The target is a YCII-related domain-containing protein.

Target sequence: MTQYLLAVHHSEDDETPSPDEMQKAYRQVDEFNKELQASGAWVFAGGLHPPSSATVVRSQGGDVLTTDGPFAETKEQLGGFWIIEVADLDAALSWAGKASAACMGPVEVRPFQEEPDA

Starting binder: SEREREIRRELREYARELIEMLRDMQDEFGLSDEELEEAIDDLREAVEEWLSGRRSSRMRRRAAERSPPVEKVVAMLLNAAYLKYRKLLRR

In silico complex, binder last:
Amino acid sequence: MTQYLLAVHHSEDDETPSPDEMQKAYRQVDEFNKELQASGAWVFAGGLHPPSSATVVRSQGGDVLTTDGPFAETKEQLGGFWIIEVADLDAALSWAGKASAACMGPVEVRPFQEEPDA
Amino acid sequence: SEREREIRRELREYARELIEMLRDMQDEFGLSDEELEEAIDDLREAVEEWLSGRRSSRMRRRAAERSPPVEKVVAMLLNAAYLKYRKLLRR
Repeated sequence: MTQYLLAVHHSEDDETPSPDEMQKAYRQVDEFNKELQASGAWVFAGGLHPPSSATVVRSQGGDVLTTDGPFAETKEQLGGFWIIEVADLDAALSWAGKASAACMGPVEVRPFQEEPDA
Repeated sequence: SEREREIRRELREYARELIEMLRDMQDEFGLSDEELEEAIDDLREAVEEWLSGRRSSRMRRRAAERSPPVEKVVAMLLNAAYLKYRKLLRR
């Protein structure tokens, strides 16, 4: 079993969603989450606040520096994600297709690094 | 400037649409009256902070323990409003 990140990004190039589209996505994602949980592949999921809520913290030369904003100012920013545990990439891509349909947008799939033997 | 005033008008209008949706869907989101007003206040505060030209992180203190239903809704509303704001800035 391997863990995968299924990431949703918000892009400034996307059309601003209408209230009806937001309601539809909310319902579809809720149903997707229930299906994912029932399958046993659910590890964690969460929506993030917008990049304006971000802070970058750096420890340099014994000092701790904080900077408001996201790590980089880009048109695309992480909006939310799932962490799932499945047998292989094909299984992860199958779930990602369902996630993409539910949120009506692209989903980036990335495998977690394998942990060394404990 | 006229551009700045236009951005303010358009973002505030979009926020009003989101607030109307939130009120119409209060029961579906599972929000109490208090939680509804909390979500509305958070959206309004975020919008006004962005329009002030500051990218302050002080809104992160709102995490003073929203209930899970409120937090999910606030995140959704803030992301939609922020996207609108960024698109207006790029025009």

All structures and shifts in binding described here are computed predictions, not measurements.

Problem: How does changing the binder by S56->L + K84->H affect binding?

Solution: Favourably: predicted binding improves, and this becomes the parent sequence. On binder helix 4, H84 keeps lysine's packing against target T16 and adds a hydrogen bond, plausibly suiting that small, polar neighbour. Loop position 56 makes no lasting contact either way, while binder R60 loses hydrogen bonds to target S53 and T55. Neither change is tested alone, so the credit is uncertain.

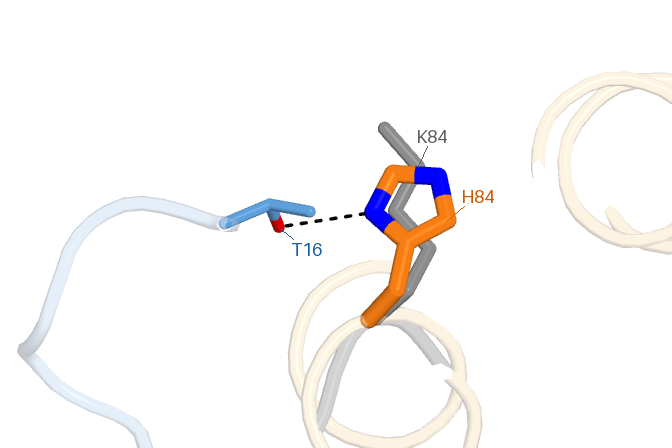
K84->H beside target T16, with the old side chain gray, the new one orange and target residues blue. Only one of the repeated predictions is pictured each time, with dashes for its possible hydrogen bonds; the description keeps to bonds found in a majority of the models.

Problem: Does E71->L + L83->M hurt binding?

Solution: Yes, it is predicted to hurt, so the parent sequence stays. On helix 4, leucine cannot reproduce E71's hydrogen bond to target H49 and loses the packing too. M83 still touches target H10 but lets go of E12. Either loss could matter.

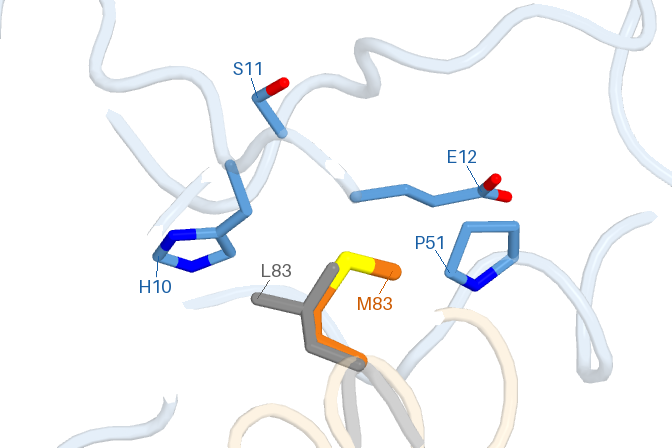
L83->M with target H10, S11, E12 and P51.

Problem: Is binding impaired by R60->M + K72->P?

Solution: Yes, modelled binding is impaired, and both changes are dropped. Neither position steadily touches the target in the parent sequence. M60, on helix 3, gains contact with target P50 and S53, but binder N79 loses target H10. Proline lacks a backbone hydrogen-bond donor and may distort helix 4.

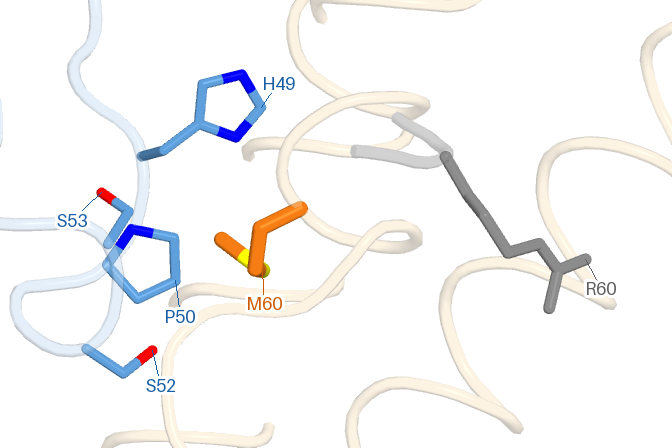
R60->M near target H49, P50, S52 and S53, with the old binder overlaid on the new pose.

Problem: Compared with the parent sequence, does E28->A + R86->K improve binding?

Solution: No, predicted binding declines. Alanine removes helix 1's salt bridge to target R27. On helix 4, K86 still rests against target E12 but loses arginine's salt bridge, suggesting that reach and shape matter alongside charge. New links from binder R90 to target E12 and D13 do not compensate.

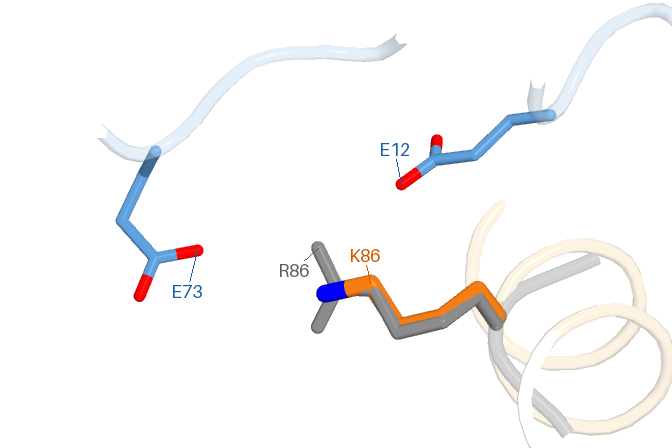
R86->K with target E12 and E73.

Problem: What is the effect of R58->D + M76->K on binding?

Solution: Very unfavourable: computed binding suffers badly, and the binder cannot be placed reliably. R58, on helix 3, has no steady partner in the parent sequence, whereas M76, on helix 4, nestles against target M22 and Y26. Burying a charge in that greasy patch is probably costly.

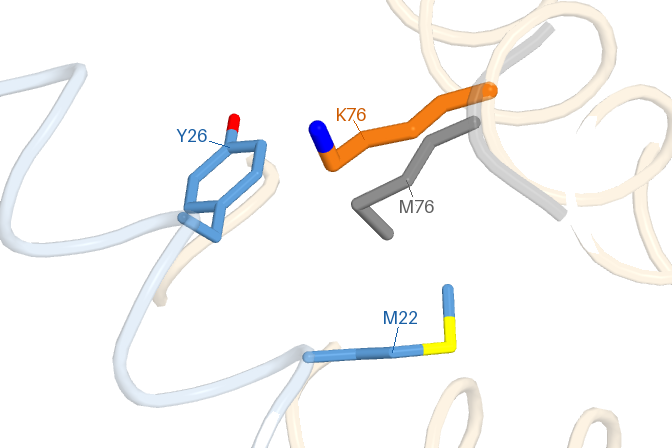
M76->K with target M22 and Y26.

Problem: Does F29->N + L77->K hurt binding?

Solution: Yes, severely in the prediction, which finds no convincing arrangement. Asparagine replaces the helix 1 ring that lies against target Y26. L77 only grazes target M22, so lysine there may instead disturb the binder's own packing around helix 4.

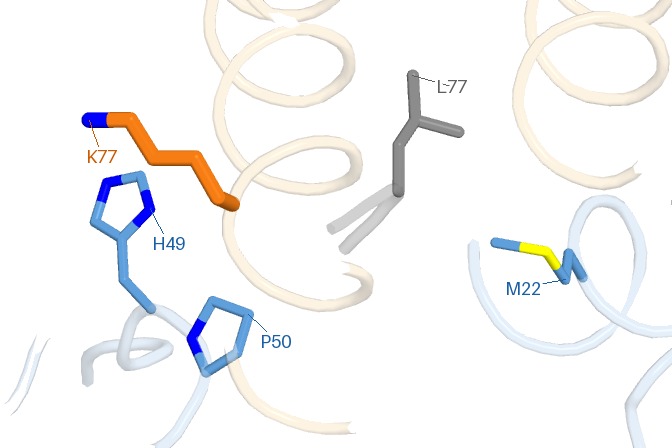
L77->K overlaid on the earlier pose, with target M22, H49 and P50.

Problem: Is binding impaired by Y14->W + L51->P?

Solution: Yes, predicted binding is greatly impaired, despite new contacts from binder R60 and R90. On helix 1, W14 still meets target T16 but loses tyrosine's hydrogen bond to the target's P17 backbone. Position 51 has no steady target contact, though proline could disrupt helix 2.

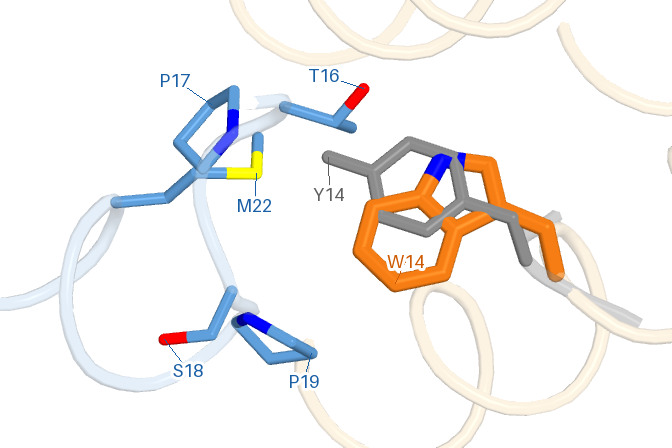
Y14->W with target T16, P17, S18, P19 and M22.

Problem: Does M21->K + R58->H bind better than the parent sequence?

Solution: No, modelled binding falls sharply, leaving the pose uncertain. M21, on helix 1, fits against target P19, M22 and Q23, a largely nonpolar spot that probably suits lysine poorly. R58 has no steady target contact to lose.

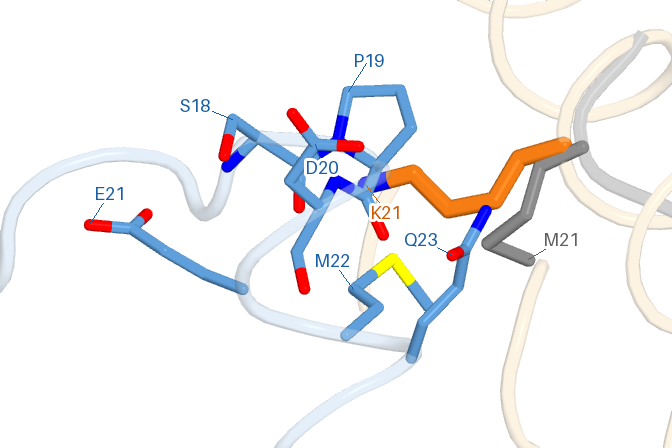
M21->K overlaid on the earlier pose, with target S18 through Q23.

Problem: How does R55->Y + H84->D affect binding?

Solution: Very unfavourably: predicted binding suffers heavily, with no dependable complex. In the parent sequence, loop residue R55 hydrogen-bonds to the target's S52 backbone and touches D68, while binder H84 bonds to target T16. Both changes also make the binder less positive, which may suit this acidic surface poorly.

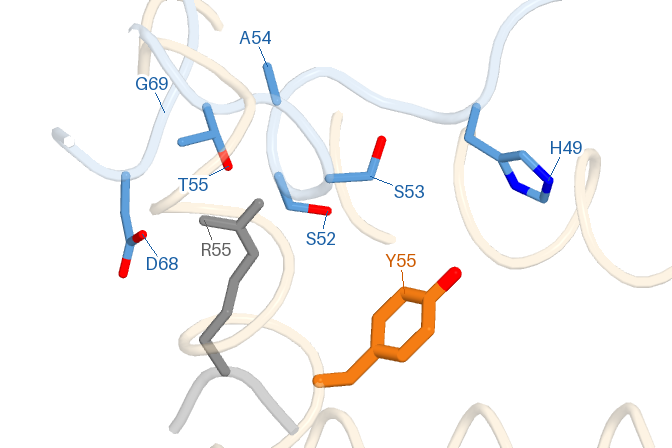
R55->Y overlaid on the earlier pose, with target residues including S52 and D68.

Problem: Does E17->S + N79->R hurt binding?

Solution: No, it is predicted to help, and both changes join the parent sequence. On helix 4, R79 keeps asparagine's contact with target P50 and its hydrogen bond to the L48 backbone, while trading target H10 for packing against L48 and G79. Its longer reach may help, although position 17 on helix 1, which only brushes target P19, changes too. Binder L83 also gains target S11, and binder R90 a salt bridge to target D13.

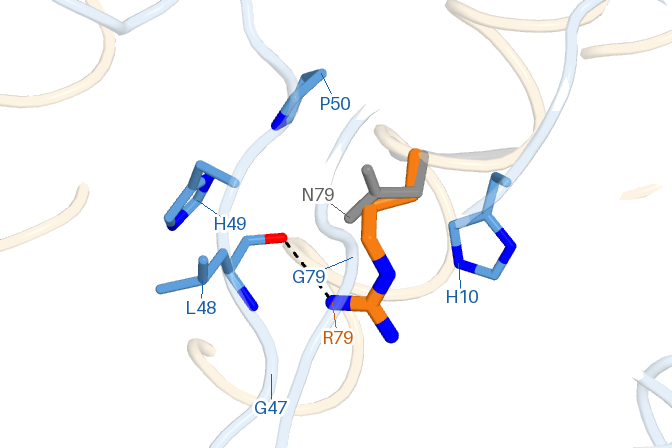
N79->R with target H10, G47 through P50, and G79.

Problem: Is binding impaired by W50->G + R60->M?

Solution: Yes, computed binding is badly impaired, so the parent sequence stands. Glycine erases W50's hydrogen bond to target S52 and may loosen helix 2. M60 picks up target H49, but binder A75 loses it, and binder R55 loses its salt bridge to target D68.

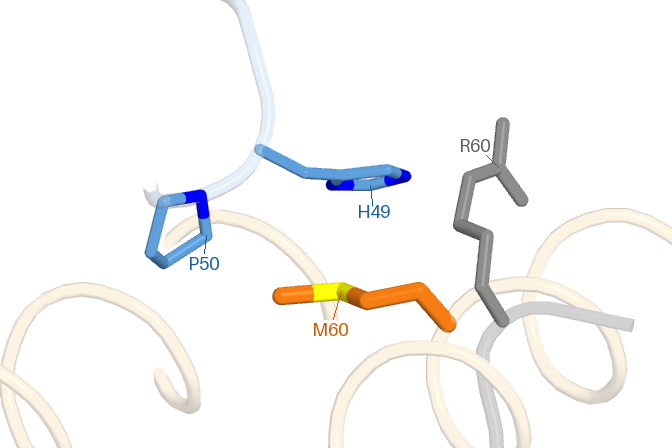
R60->M with target H49 and P50.

Problem: Does L78->E + R79->W improve on the parent sequence's binding?

Solution: No, predicted binding declines. Binder E78 keeps target P50 and adds a hydrogen bond to H49. Binder W79 retains the bond to the target's L48 backbone and spreads across target H10, H49, P50, P51, L78 and G79. These richer contacts do not explain the decline, though binder M21, A75 and L83 lose some packing elsewhere.

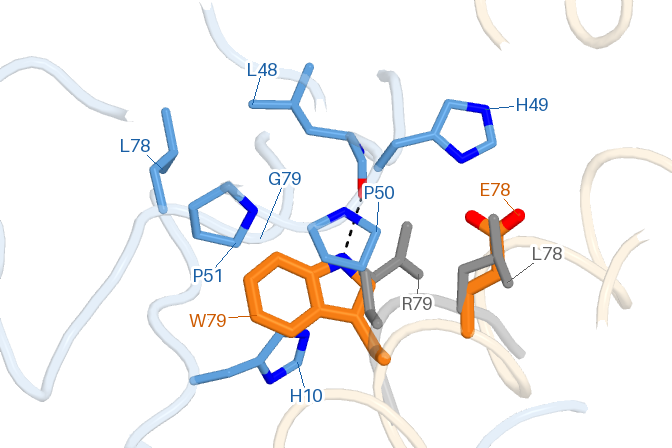
L78->E + R79->W with target H10, L48 through P51, L78 and G79.

Problem: What does M21->R + R79->L do to binding?

Solution: The predicted effect is very unfavourable, and no trustworthy pose emerges. Binder position 21 again brings a charge to the site beside target P19 and M22. Leucine's side chain also cannot hydrogen-bond to the target's L48 backbone. Both could contribute.

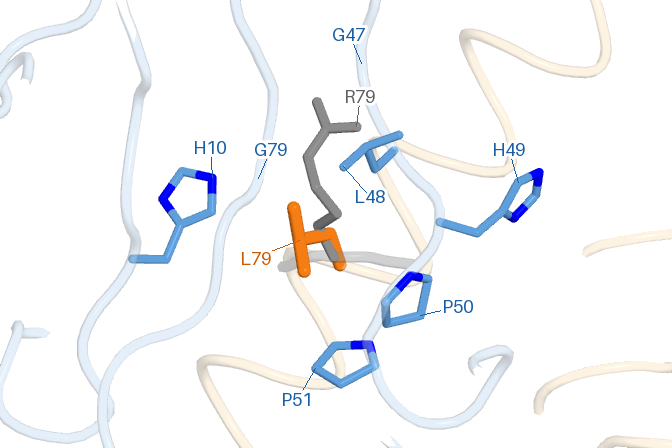
R79->L overlaid on the earlier pose, with target residues including H10, L48 and G79.

Problem: Does A75->V + R90->M hurt binding?

Solution: Yes, modelled binding weakens. On helix 4, V75 extends alanine's contact with target H49 to G47 and L48, but binder R79 loses its backbone hydrogen bond there, perhaps through crowding. M90 avoids the like charge of target K75 but gives up salt bridges to target E12 and D13.

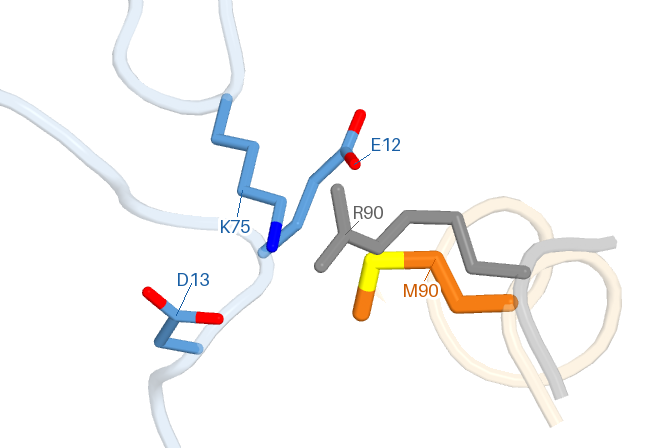
R90->M with target E12, D13 and K75.

Problem: Is binding impaired by E28->D + F29->R?

Solution: Yes, a large impairment is predicted. D28 loses the salt bridge to target R27, probably because aspartate is shorter. R29 still touches target Y26 and pairs with target D30, but that new bridge does not rescue the round.

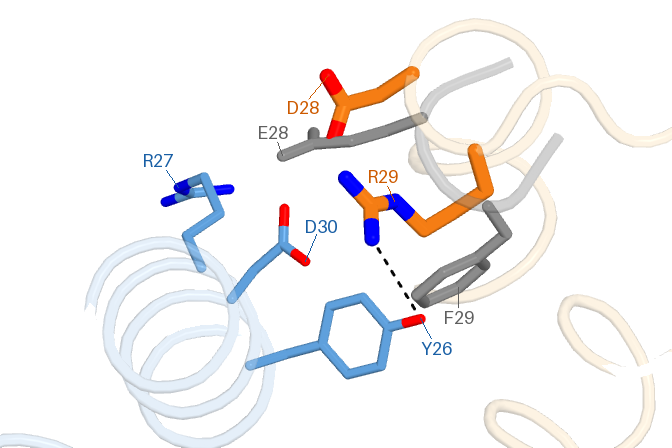
E28->D + F29->R with target Y26, R27 and D30.

Problem: Does F29->M + L78->G bind better than the parent sequence?

Solution: Yes, predicted binding improves, and both changes are carried forward. M29 preserves nonpolar contact with target Y26. G78 largely withdraws from target P50, while binder W50 gains that contact and binder R79 hydrogen-bonds to target H10. Removing bulk may let these neighbours settle, though neither change is isolated.

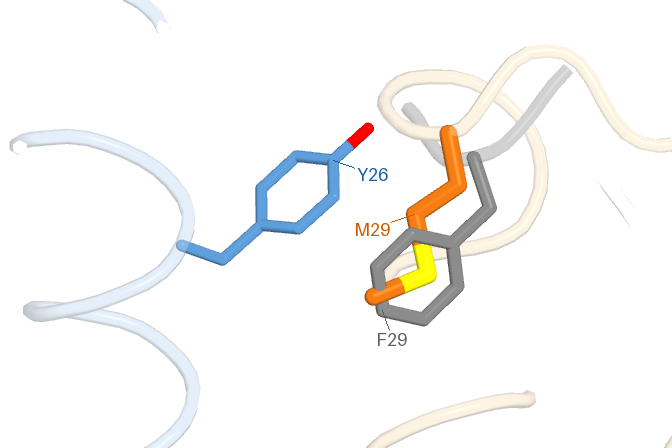
F29->M with target Y26.

Problem: How does M29->G + M76->V affect binding?

Solution: Very unfavourably: computed binding drops steeply, and the binder's placement becomes unreliable. Both methionines lean on target Y26 in the parent sequence, and M76 also reaches target M22. Glycine and the short, branched valine probably leave this patch poorly covered.

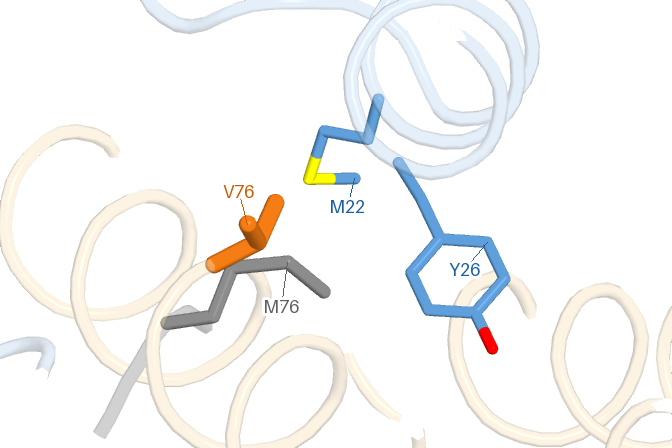
M76->V with target M22 and Y26.

Problem: Does M25->T + H84->N hurt binding?

Solution: Yes, it is predicted to hurt greatly, and neither change is kept. On helix 1, M25 spans target Q23, Y26 and R27, whereas threonine reaches only Q23. N84 touches target T16 without histidine's hydrogen bond, and binder K87 loses its bond to the target's E12 backbone. Both replacements may be too small.

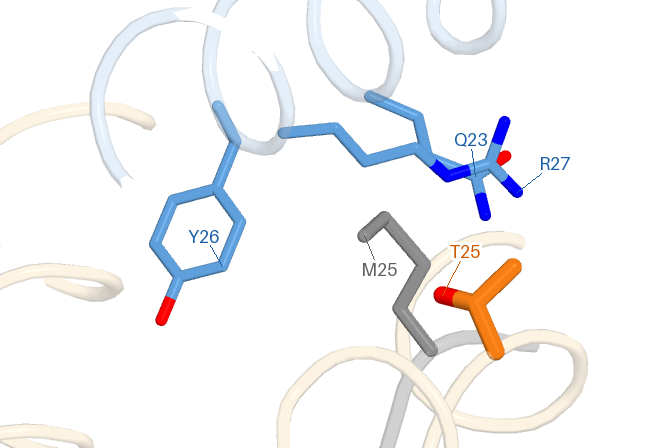
M25->T with target Q23, Y26 and R27.

The best design carries E17->S + F29->M + S56->L + L78->G + N79->R + K84->H. It is predicted to bind far better than the starting binder, with a confidently modelled interface.

Final binder: SEREREIRRELREYARSLIEMLRDMQDEMGLSDEELEEAIDDLREAVEEWLSGRRLSRMRRRAAERSPPVEKVVAMLGRAAYLHYRKLLRR

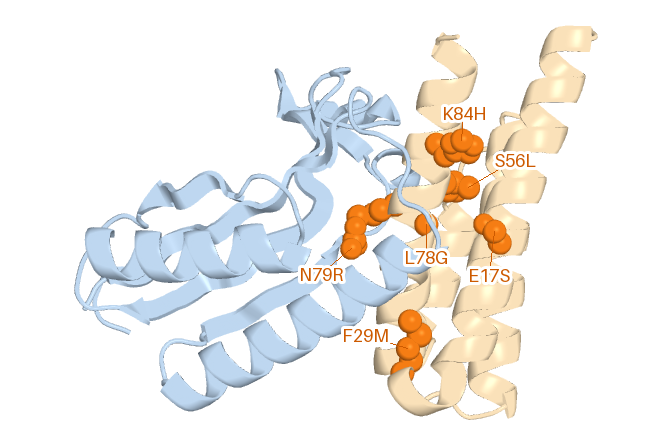
The final complex, with the target pale blue, the binder pale orange and side chains that differ from the start as orange spheres.

Since the changes come in pairs, lessons about single positions are inferences. The predictions favour long, nonpolar side chains at binder positions 21, 25, 29 and 76, covering the target's P19, M22, Q23 and Y26. Methionine serves at all four.

Around that patch, they favour hydrogen bonds from binder Y14, W50 and H84 to target P17, S52 and T16, respectively, and from binder R79 to target H10 and the L48 backbone, with small residues nearby at binder positions 75 and 78. They also favour long, charged side chains: binder E28 for target R27, binder R55 for target D68, and binder R86 and R90 for the acidic patch at target E12 and D13.

What the predictions suggest avoiding is charged or short residues on the nonpolar patch, shortened or neutralised salt-bridge partners, and proline within the binder's helices.